Q: The target is an archaeal HTH arsR-type domain-containing protein.

Target sequence: MVQSIDELVKIGEALGNPVRVKILKMLCEKEWYVYELAKELGISRQLLYLHLKKLEKAGLVESELRLEPGDPRAKKYYKAKKFKIVITNETLKNLKEV

Starting minibinder sequence: GIEKVFEELKKFMPEDEARFYYNEIATTDYLAQRHPERKEEYFDALENVVFMKEYLANKYGSDEDKEGAEKLADIVDELKEYYYYNQ

Folding the sequences together gives this model.
Amino acid sequence: MVQSIDELVKIGEALGNPVRVKILKMLCEKEWYVYELAKELGISRQLLYLHLKKLEKAGLVESELRLEPGDPRAKKYYKAKKFKIVITNETLKNLKEV
Amino acid sequence: GIEKVFEELKKFMPEDEARFYYNEIATTDYLAQRHPERKEEYFDALENVVFMKEYLANKYGSDEDKEGAEKLADIVDELKEYYYYNQ
């Protein structure tokens, strides 16, 4: 349940961009290796990471770092978290100021 | 500034480690300013450094190591936002 103005603002920022909504939709369908997700979306990996970080800070997605044999670079995989967001006049009246 | 990054990192890791990450961040900032058309290459290299710190902290590290990795990632994300959103 959304409990603070800060939390609500993070969710709004995360969902207030059509690219991020598309990313979230894709992550709800399956887990993605970030490289492949960036390729599918036609955007740079670094721009994708910025989008994913906003979604992650809003509590909507999670990541896993993997280090594979023979590759010194850590690889990030993402998937959607299980969430339900409900915003009503009553939840807004009860938000904390932080 | 740049000295603020070093002081923030020292709160979470040994000074020599904090200096290493500070130098990586400062070098990336300098190169991205000089050659913005190549910024993806510079940030790819910096992200590999961040991902490795995150990986080692999560697999082998203490809670303090994990917190340090998170702080490093946050600082790098702020720099990327400057070059990808606010430039």
């Amino acid at each position: 349940m959304v409990q603070s103005i800060d939390e609500l603002v993070k969710i709004g920022e995360a969902l207030g961009n059509p690219v991020r909504v598309k990313i979230l939709k894709m992550l709800c369908e399956k887990e993605w290796y970030v490289y492949e997700l960036a390729k599918e979306l036609g955007i740079s990996r670094q721009l994708l990471y910025l989008h994913l970080k906003k979604l992650e800070k809003a509590g909507l997605v999670e990541s896993e770092l993997r280090l594979e044999p023979g590759d010194p670079r850590a690889k990030k995989y993402y998937k959607a978290k299980k969430f339900k967001i409900v915003i009503t006049n009553e939840t807004l009246k009860n938000l904390k100021e932080v | 500034g740049i000295e603020k990054v070093f002081e923030e990192l020292k709160k979470f890791m040994p000074e020599d480690e904090a200096r290493f990450y500070y130098n990586e961040i400062a070098t990336t900032d300098y190169l991205a300013q000089r050659h913005p058309e190549r910024k993806e290459e510079y940030f790819d290299a910096l992200e590999n450094v961040v991902f490795m710190k995150e990986y080692l902290a999560n697999k082998y590290g203490s809670d303090e190591d994990k917190e340090g990795a998170e702080k490093l990632a946050d600082i790098v994300d702020e720099l990327k936002e400057y070059y990808y959103y606010n430039q």

A: All structures and binding outcomes here are computed predictions, and none has been measured.

Q: What does Y84F do in the binder's fourth helix?

A: Tyr84 has no dependable contacts, because the starting design cannot be placed reliably on the target. The substitution is predicted to weaken binding. Placement stays uncertain without the hydroxyl, so the contacts offer no explanation. The starting design remains the template, the best design so far, on which the next substitution is made.

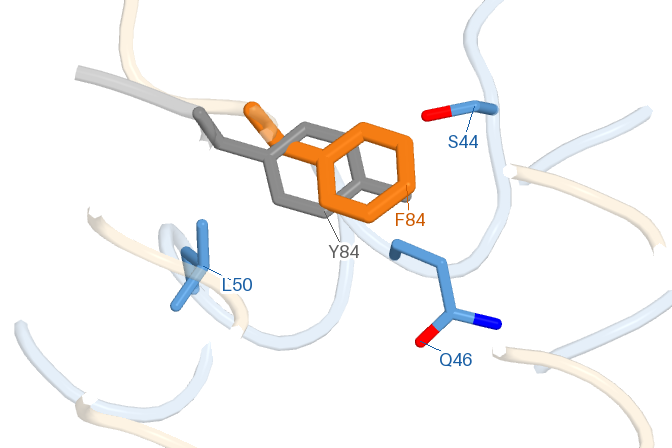
Y84F near target Ser44, Gln46 and Leu50, with the old side chain gray, the new one orange and target residues blue. The close-ups each come from a single predicted structure, whose polar contacts are dashed; the text goes by what most predictions agree on, which may be fewer bonds.

Q: What about D77A, in the same helix?

A: The partners of binder Asp77 are likewise unknown. Replacing it with alanine is predicted to weaken binding. This removes a negative charge, but with no trustworthy model of either complex, the cause is unclear.

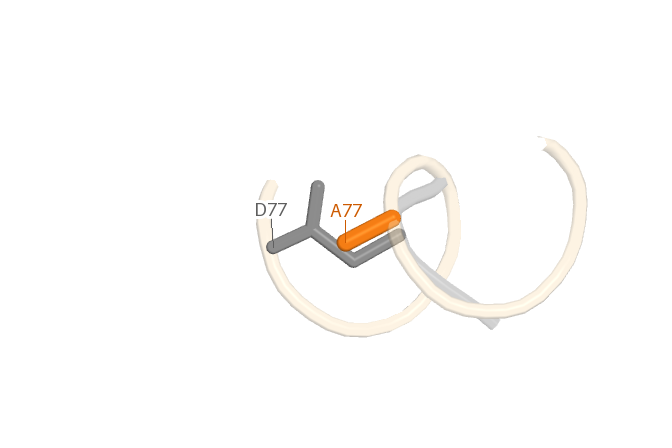
D77A, with the old binder laid onto the new pose and no target residue close enough to draw.

Q: And D44A, in the binder's third helix?

A: Asp44 cannot be assigned contacts in this template either. Trimming away its carboxylate is predicted to weaken binding, and the binder's position remains unresolved. The aspartate stays.

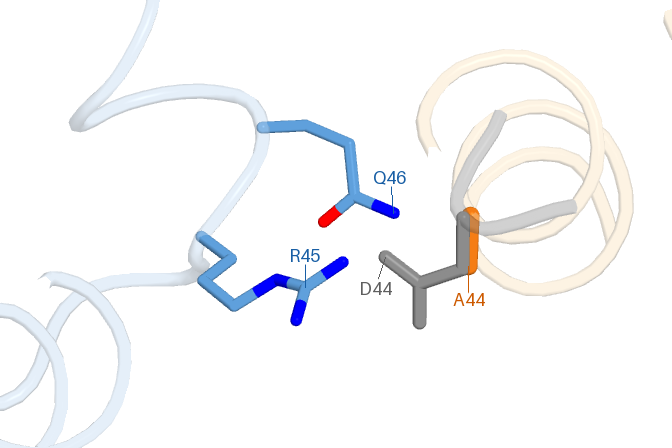
D44A beside target Arg45 and Gln46.

Q: How does K80M fare in helix 4?

A: Binder Lys80 has no established partner. Methionine here is predicted to strengthen binding, and the design now takes a well-defined position, with Met80 against target Gln46 and Leu50. A flexible, nonpolar side chain probably suits the leucine's surface better than a charged amine does. This design becomes the template.

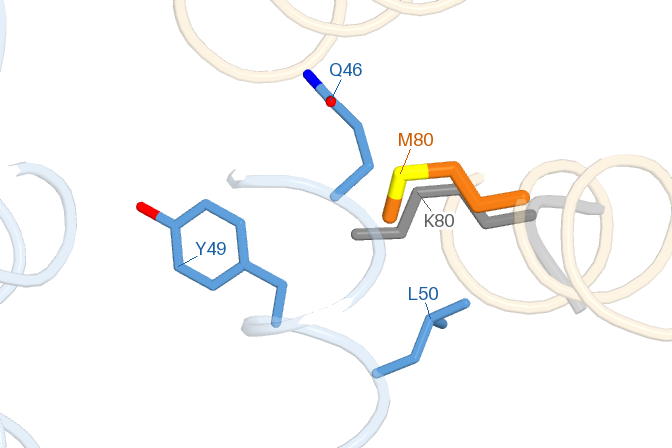
K80M with target Gln46, Tyr49 and Leu50.

Q: What happens with E40D+F43Y in helix 3?

A: Binder Glu40 lies against target Ser44 and Gln46, with a backbone hydrogen bond to the latter, and binder Phe43 also meets Gln46. The pair is predicted to weaken binding, and the complex is no longer reliably modelled. The shorter acid or the added hydroxyl could disturb the fit around Gln46, but this design cannot separate them. Neither is kept.

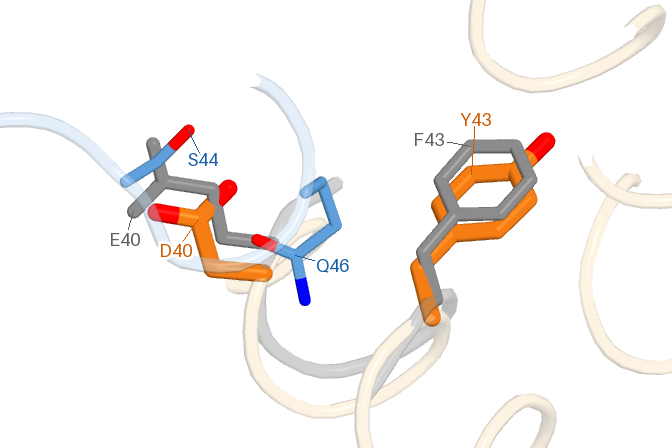
E40D+F43Y near target Ser44 and Gln46.

Q: What about Y84F+Y85G, where helix 4 runs into a loop?

A: Binder Tyr84 hydrogen-bonds to target Gln46 and rests against it and Leu50, while binder Tyr85 covers target Leu47 and Leu50. Together the substitutions are predicted to strengthen binding, and both enter the template.

Phe84 stays against Gln46, and Gly85 only grazes Leu50. Binder Asp44 switches its hydrogen bond from target Tyr35 to Gln46, while binder Glu40 and Met80 lose their packing with Gln46 and Leu50, respectively. Removing the hydroxyl at 84 may free Gln46 to pair with Asp44, though neither substitution can take the credit from this design alone.

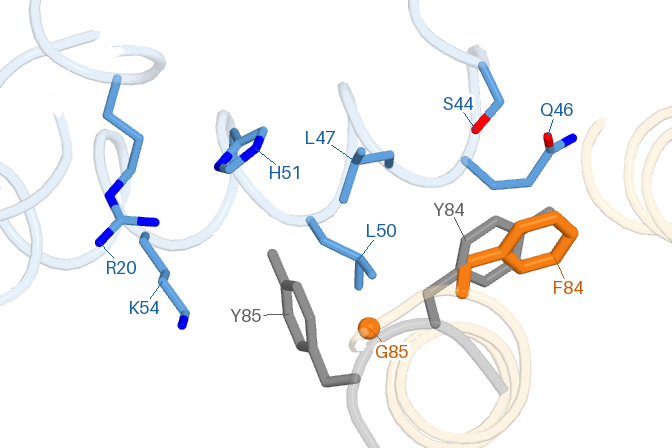
Y84F+Y85G among target residues including Gln46, Leu47 and Leu50.

Q: What if F84Y restores the tyrosine while Gly85 stays?

A: Binder Phe84 sits against target Gln46. Putting the hydroxyl back is predicted to weaken binding sharply, and leaves no dependable placement. Phenylalanine therefore matters in this template and is retained. Since Y84F is unfavorable in the starting design, its value apparently depends on the surrounding residues, such as Met80 and Gly85.

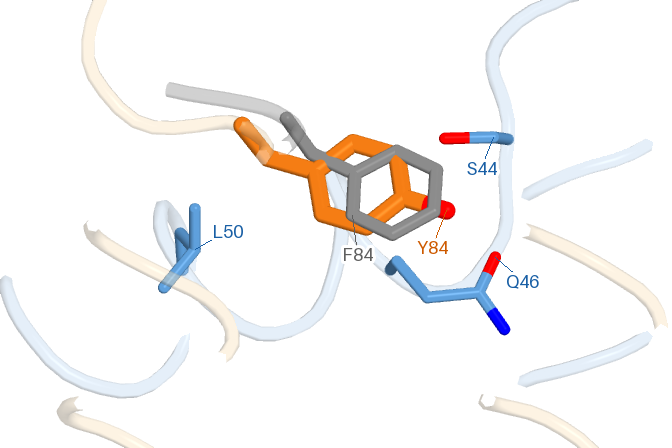
F84Y beside target Ser44, Gln46 and Leu50.

Q: What does F51P do in helix 3?

A: Binder Phe51 nestles against target Tyr49 on a helix and Leu65 and Lys76 on the strands. Proline is predicted to weaken binding greatly, and the binder's position becomes uncertain. It removes the ring spanning those elements and lacks the backbone NH a helix needs, so both packing and helix shape probably suffer.

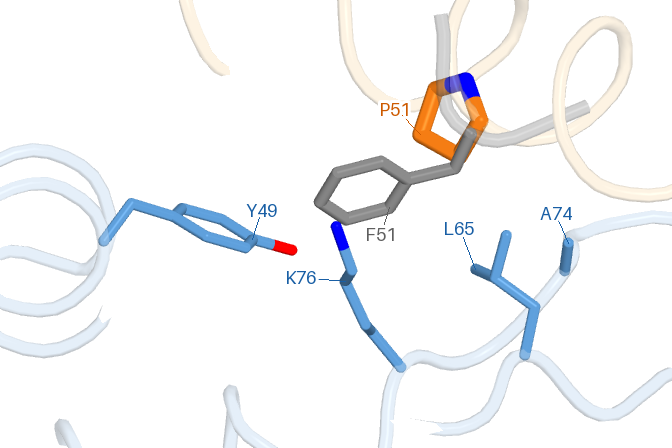
F51P with target Tyr49, Leu65, Ala74 and Lys76.

Q: And Y55F, a turn further along?

A: Binder Tyr55 reaches across target Leu65, Arg66, Leu67 and Ala74. Losing its hydroxyl is predicted to weaken binding. Phe55 retains only Leu65, and binder Asn48 loses its packing with target Arg73. The hydroxyl has no modelled hydrogen bond to the target, so it may help through extra reach or by positioning the ring. Tyrosine stays.

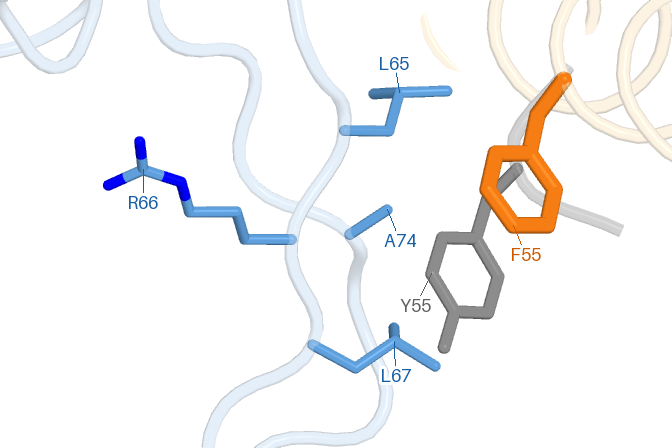
Y55F beside target Leu65, Arg66, Leu67 and Ala74.

Q: How does E40Q+F84I compare with the template?

A: Binder Glu40 touches target Ser44, and binder Phe84 touches Gln46. This combination is predicted to weaken binding and is set aside. Gln40 meets target Gln46 with a backbone hydrogen bond, and Ile84 contacts Gln46 and Leu47. Binder Met80 regains target Leu50, and binder Glu81 forms a salt bridge with target Lys54. However, Gln46 loses its packing with binder Phe43 and its hydrogen bond with binder Asp44, which may outweigh those gains.

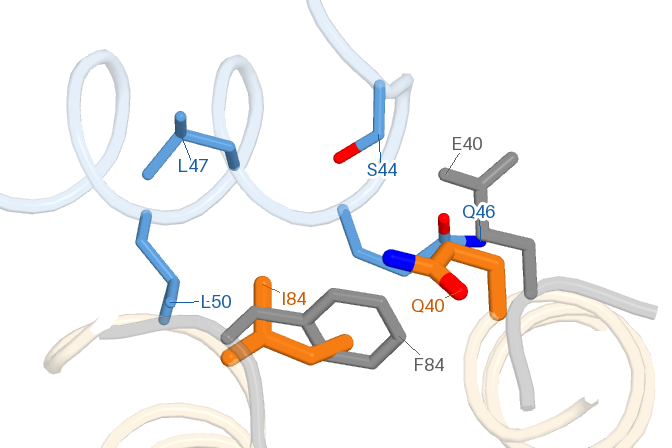
E40Q+F84I with target Ser44, Gln46, Leu47 and Leu50.

Q: What comes of reversing a charge in helix 3 with E47R?

A: Binder Glu47 lies against target Gln46 and hydrogen-bonds to it. The reversal is predicted to weaken binding. Arg47 contacts target Tyr49 instead, while binder Asp74 pairs with target Lys53 and binder Met80 reaches Leu50. Giving up Gln46 and bringing a positive charge toward target Arg45 and Lys76 may cost more than these contacts return.

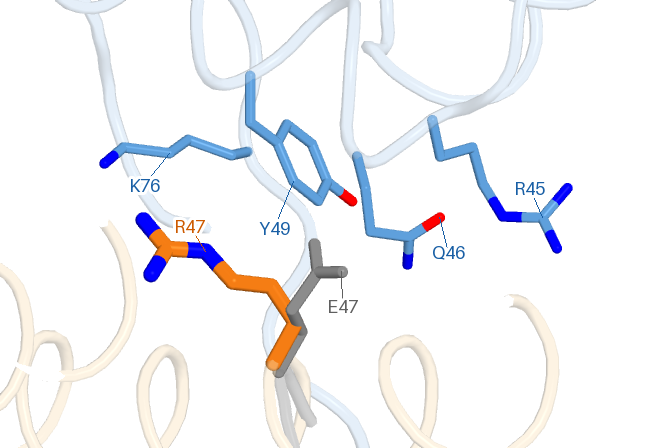
E47R among target Arg45, Gln46, Tyr49 and Lys76.

Q: What about E40Y+F84Y?

A: In the unchanged template, binder Glu40 meets target Ser44 and binder Phe84 meets Gln46. The two tyrosines are predicted to weaken binding severely, with no reliable arrangement of the complex. F84Y alone has a similar effect, so this says little about tyrosine at 40.

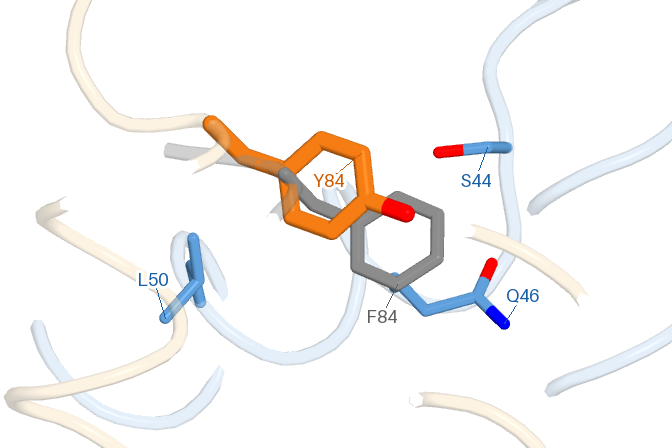
The F84Y substitution of this pair, near target Ser44, Gln46 and Leu50.

Q: What does M52I do in helix 3?

A: Binder Met52 only brushes target Leu67, Pro72 and Ala74, all in loops. Isoleucine is predicted to weaken binding markedly, and the binder has no settled position. Such light contacts do not explain so large an effect. Isoleucine branches close to the backbone, which might strain the helix or the binder's own packing.

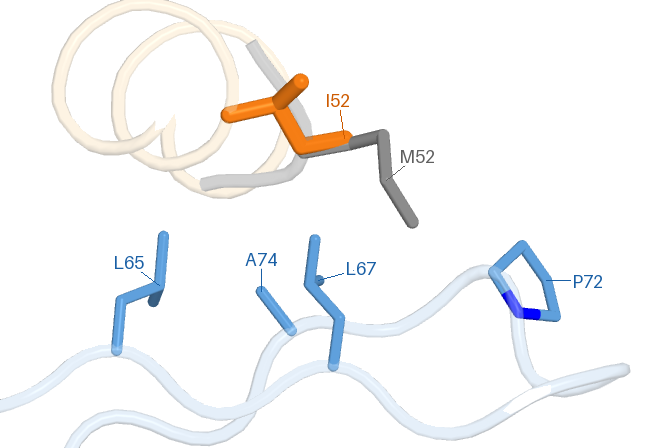
M52I with target Leu65, Leu67, Pro72 and Ala74.

Q: And F43Y on its own?

A: Binder Phe43 leans on target Gln46. Adding the hydroxyl is predicted to weaken binding, so phenylalanine remains. Tyr43 still meets Gln46, and the contacts show no clear cause. One possibility is that the hydroxyl loses access to water without gaining a partner.

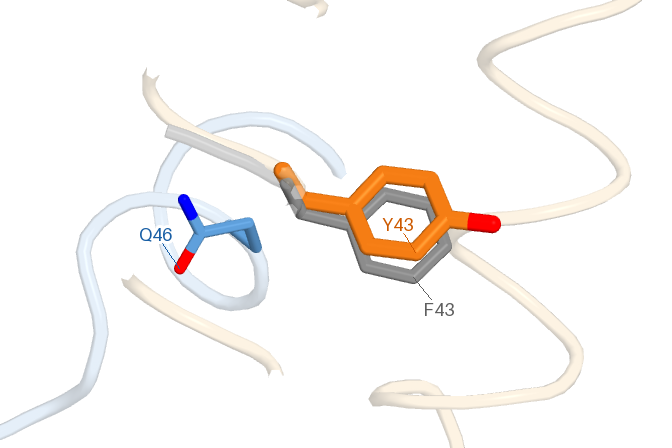
F43Y beside target Gln46.

Q: How does F51D fare?

A: The ring of binder Phe51 contacts target Tyr49, Leu65 and Lys76. An aspartate in its place is predicted to weaken binding. Asp51 keeps Leu65 and makes a salt bridge with Lys76, but loses Tyr49. Taken with the proline design, this suggests that broad nonpolar coverage is worth more here than a charge pair.

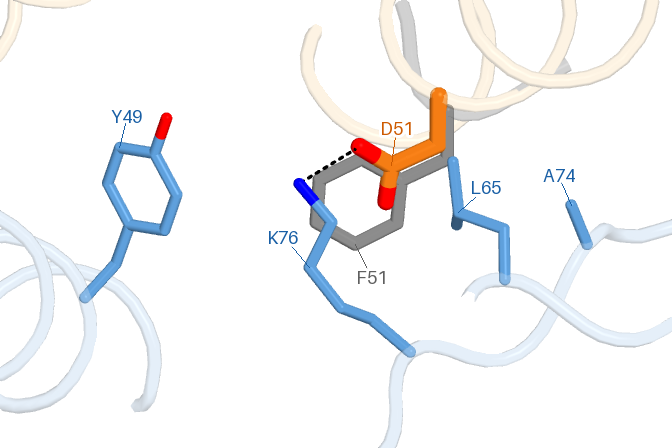
F51D among target Tyr49, Leu65, Ala74 and Lys76.

Q: What happens with E47M?

A: Binder Glu47 touches target Gln46 and shares a hydrogen bond with it. Methionine is predicted to strengthen binding substantially. Met47 gives up the hydrogen bond but lies against both Gln46 and Tyr49, and binder Met80 recovers target Leu50. An uncharged, flexible chain seems to fit between the glutamine and the aromatic ring, whereas glutamate and arginine each reach only one side. E47M joins the template.

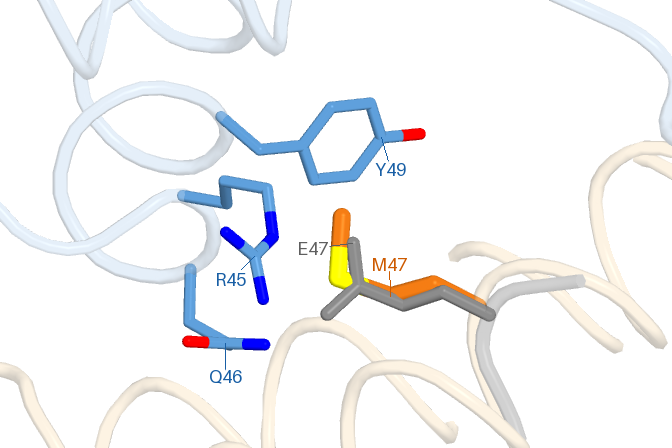
E47M with target Arg45, Gln46 and Tyr49.

Q: What about E54R+F84Y?

A: Binder Glu54, in helix 3, rests on target Leu65 and forms a salt bridge with Lys76, while binder Phe84 contacts Gln46. The pair is predicted to weaken binding greatly, leaving the placement unreliable. Arginine could repel Lys76, but F84Y is very unfavorable alone in the previous template, so the share due to E54R is unknown. Neither is carried forward.

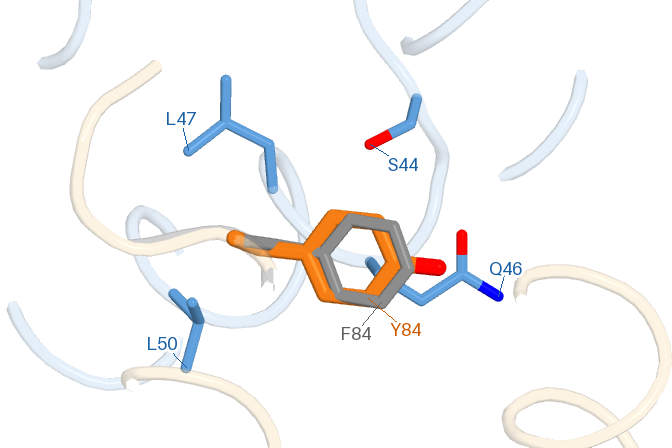
The F84Y substitution of this pair, near target Ser44, Gln46, Leu47 and Leu50.

Q: What does D77A do in the current template?

A: Binder Asp77 now sits against target Lys53 and forms a salt bridge with it. Here alanine is predicted to strengthen binding, and it is kept. Ala77 still touches Lys53, while binder Asp74 gains salt bridges to target Lys53 and Lys57. The small, helix-favoring residue may let the neighboring acid engage these lysines. The opposite outcome in the starting design suggests that this benefit needs an interface already in place.

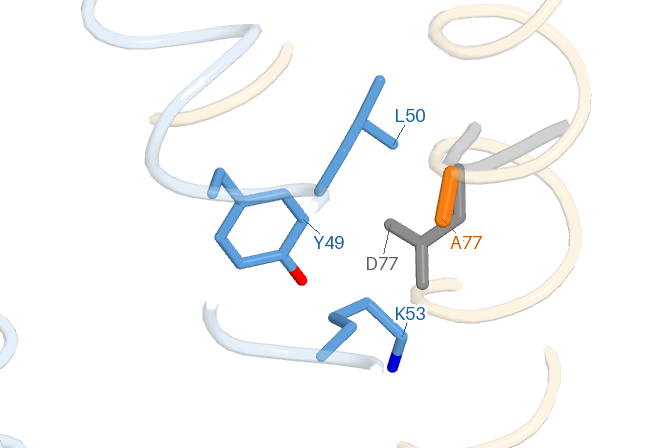
D77A beside target Tyr49, Leu50 and Lys53.

Q: And M47K?

A: Binder Met47 lies against target Gln46 and Tyr49. Lysine is predicted to weaken binding sharply, and no dependable complex remains. The two side chains are similarly long and flexible, so the positive charge is the likely problem, in line with the arginine design. Methionine stays.

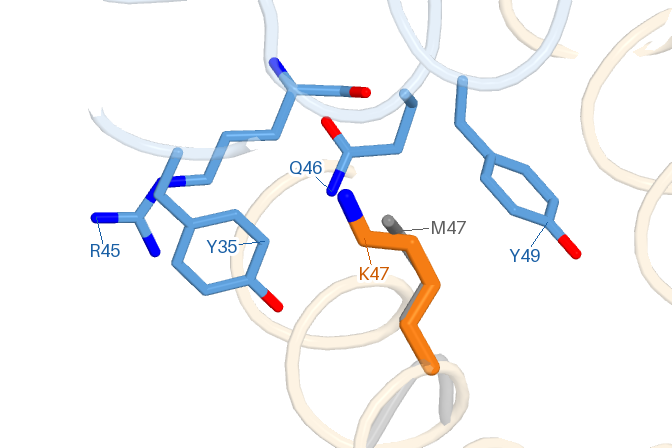
M47K laid onto the earlier design's pose, with target Tyr35, Arg45, Gln46 and Tyr49.

Q: Which design comes out best overall?

A: The one carrying E47M+D77A+K80M+Y84F+Y85G. Together these substitutions are predicted to strengthen binding greatly over the starting design, and the interface is modelled with confidence.

Its sequence: GIEKVFEELKKFMPEDEARFYYNEIATTDYLAQRHPERKEEYFDALMNVVFMKEYLANKYGSDEDKEGAEKLADIVAELMEYYFGNQ

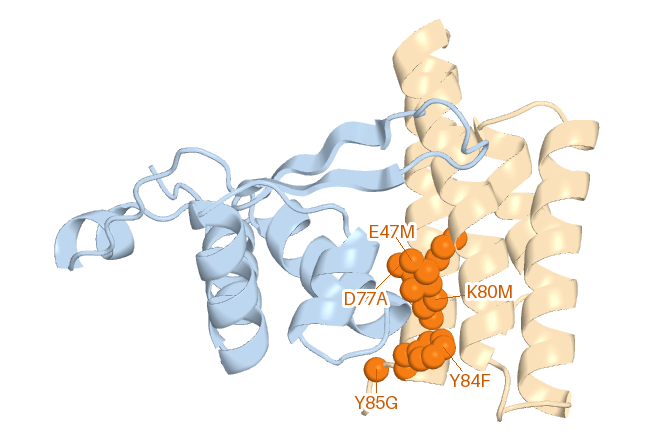
The whole final complex, with the target pale blue, the binder pale orange and side chains that differ from the start as orange spheres.

Q: What does this target want from a binder?

A: The predictions favor largely nonpolar packing from binder helices 3 and 4 around target Gln46, Tyr49 and Leu50. Flexible methionines suit binder positions 47 and 80, and phenylalanines suit 43 and 84, the latter alongside Gly85. Polar contacts border this patch: binder Glu40 meets target Ser44 and Gln46, binder Asp44 pairs with Arg45 and hydrogen-bonds to Gln46, and binder Asn48 hydrogen-bonds to Tyr35.

Toward the target's strands, they favor aromatic coverage of Leu65 and its neighbors by binder Phe51 and Tyr55. Acids face the target's lysines, with binder Glu54 at Lys76 and binder Asp74 at Lys53 and Lys57, next to a small alanine at 77.

On the binder, they disfavor positive charge at 47, proline or aspartate at 51, isoleucine in place of Met52, removing the hydroxyl at 55, and adding one at 43 or, once the interface is established, at 84. A new salt bridge does not by itself ensure stronger predicted binding, and the preferences at 77 and 84 depend on the rest of the design.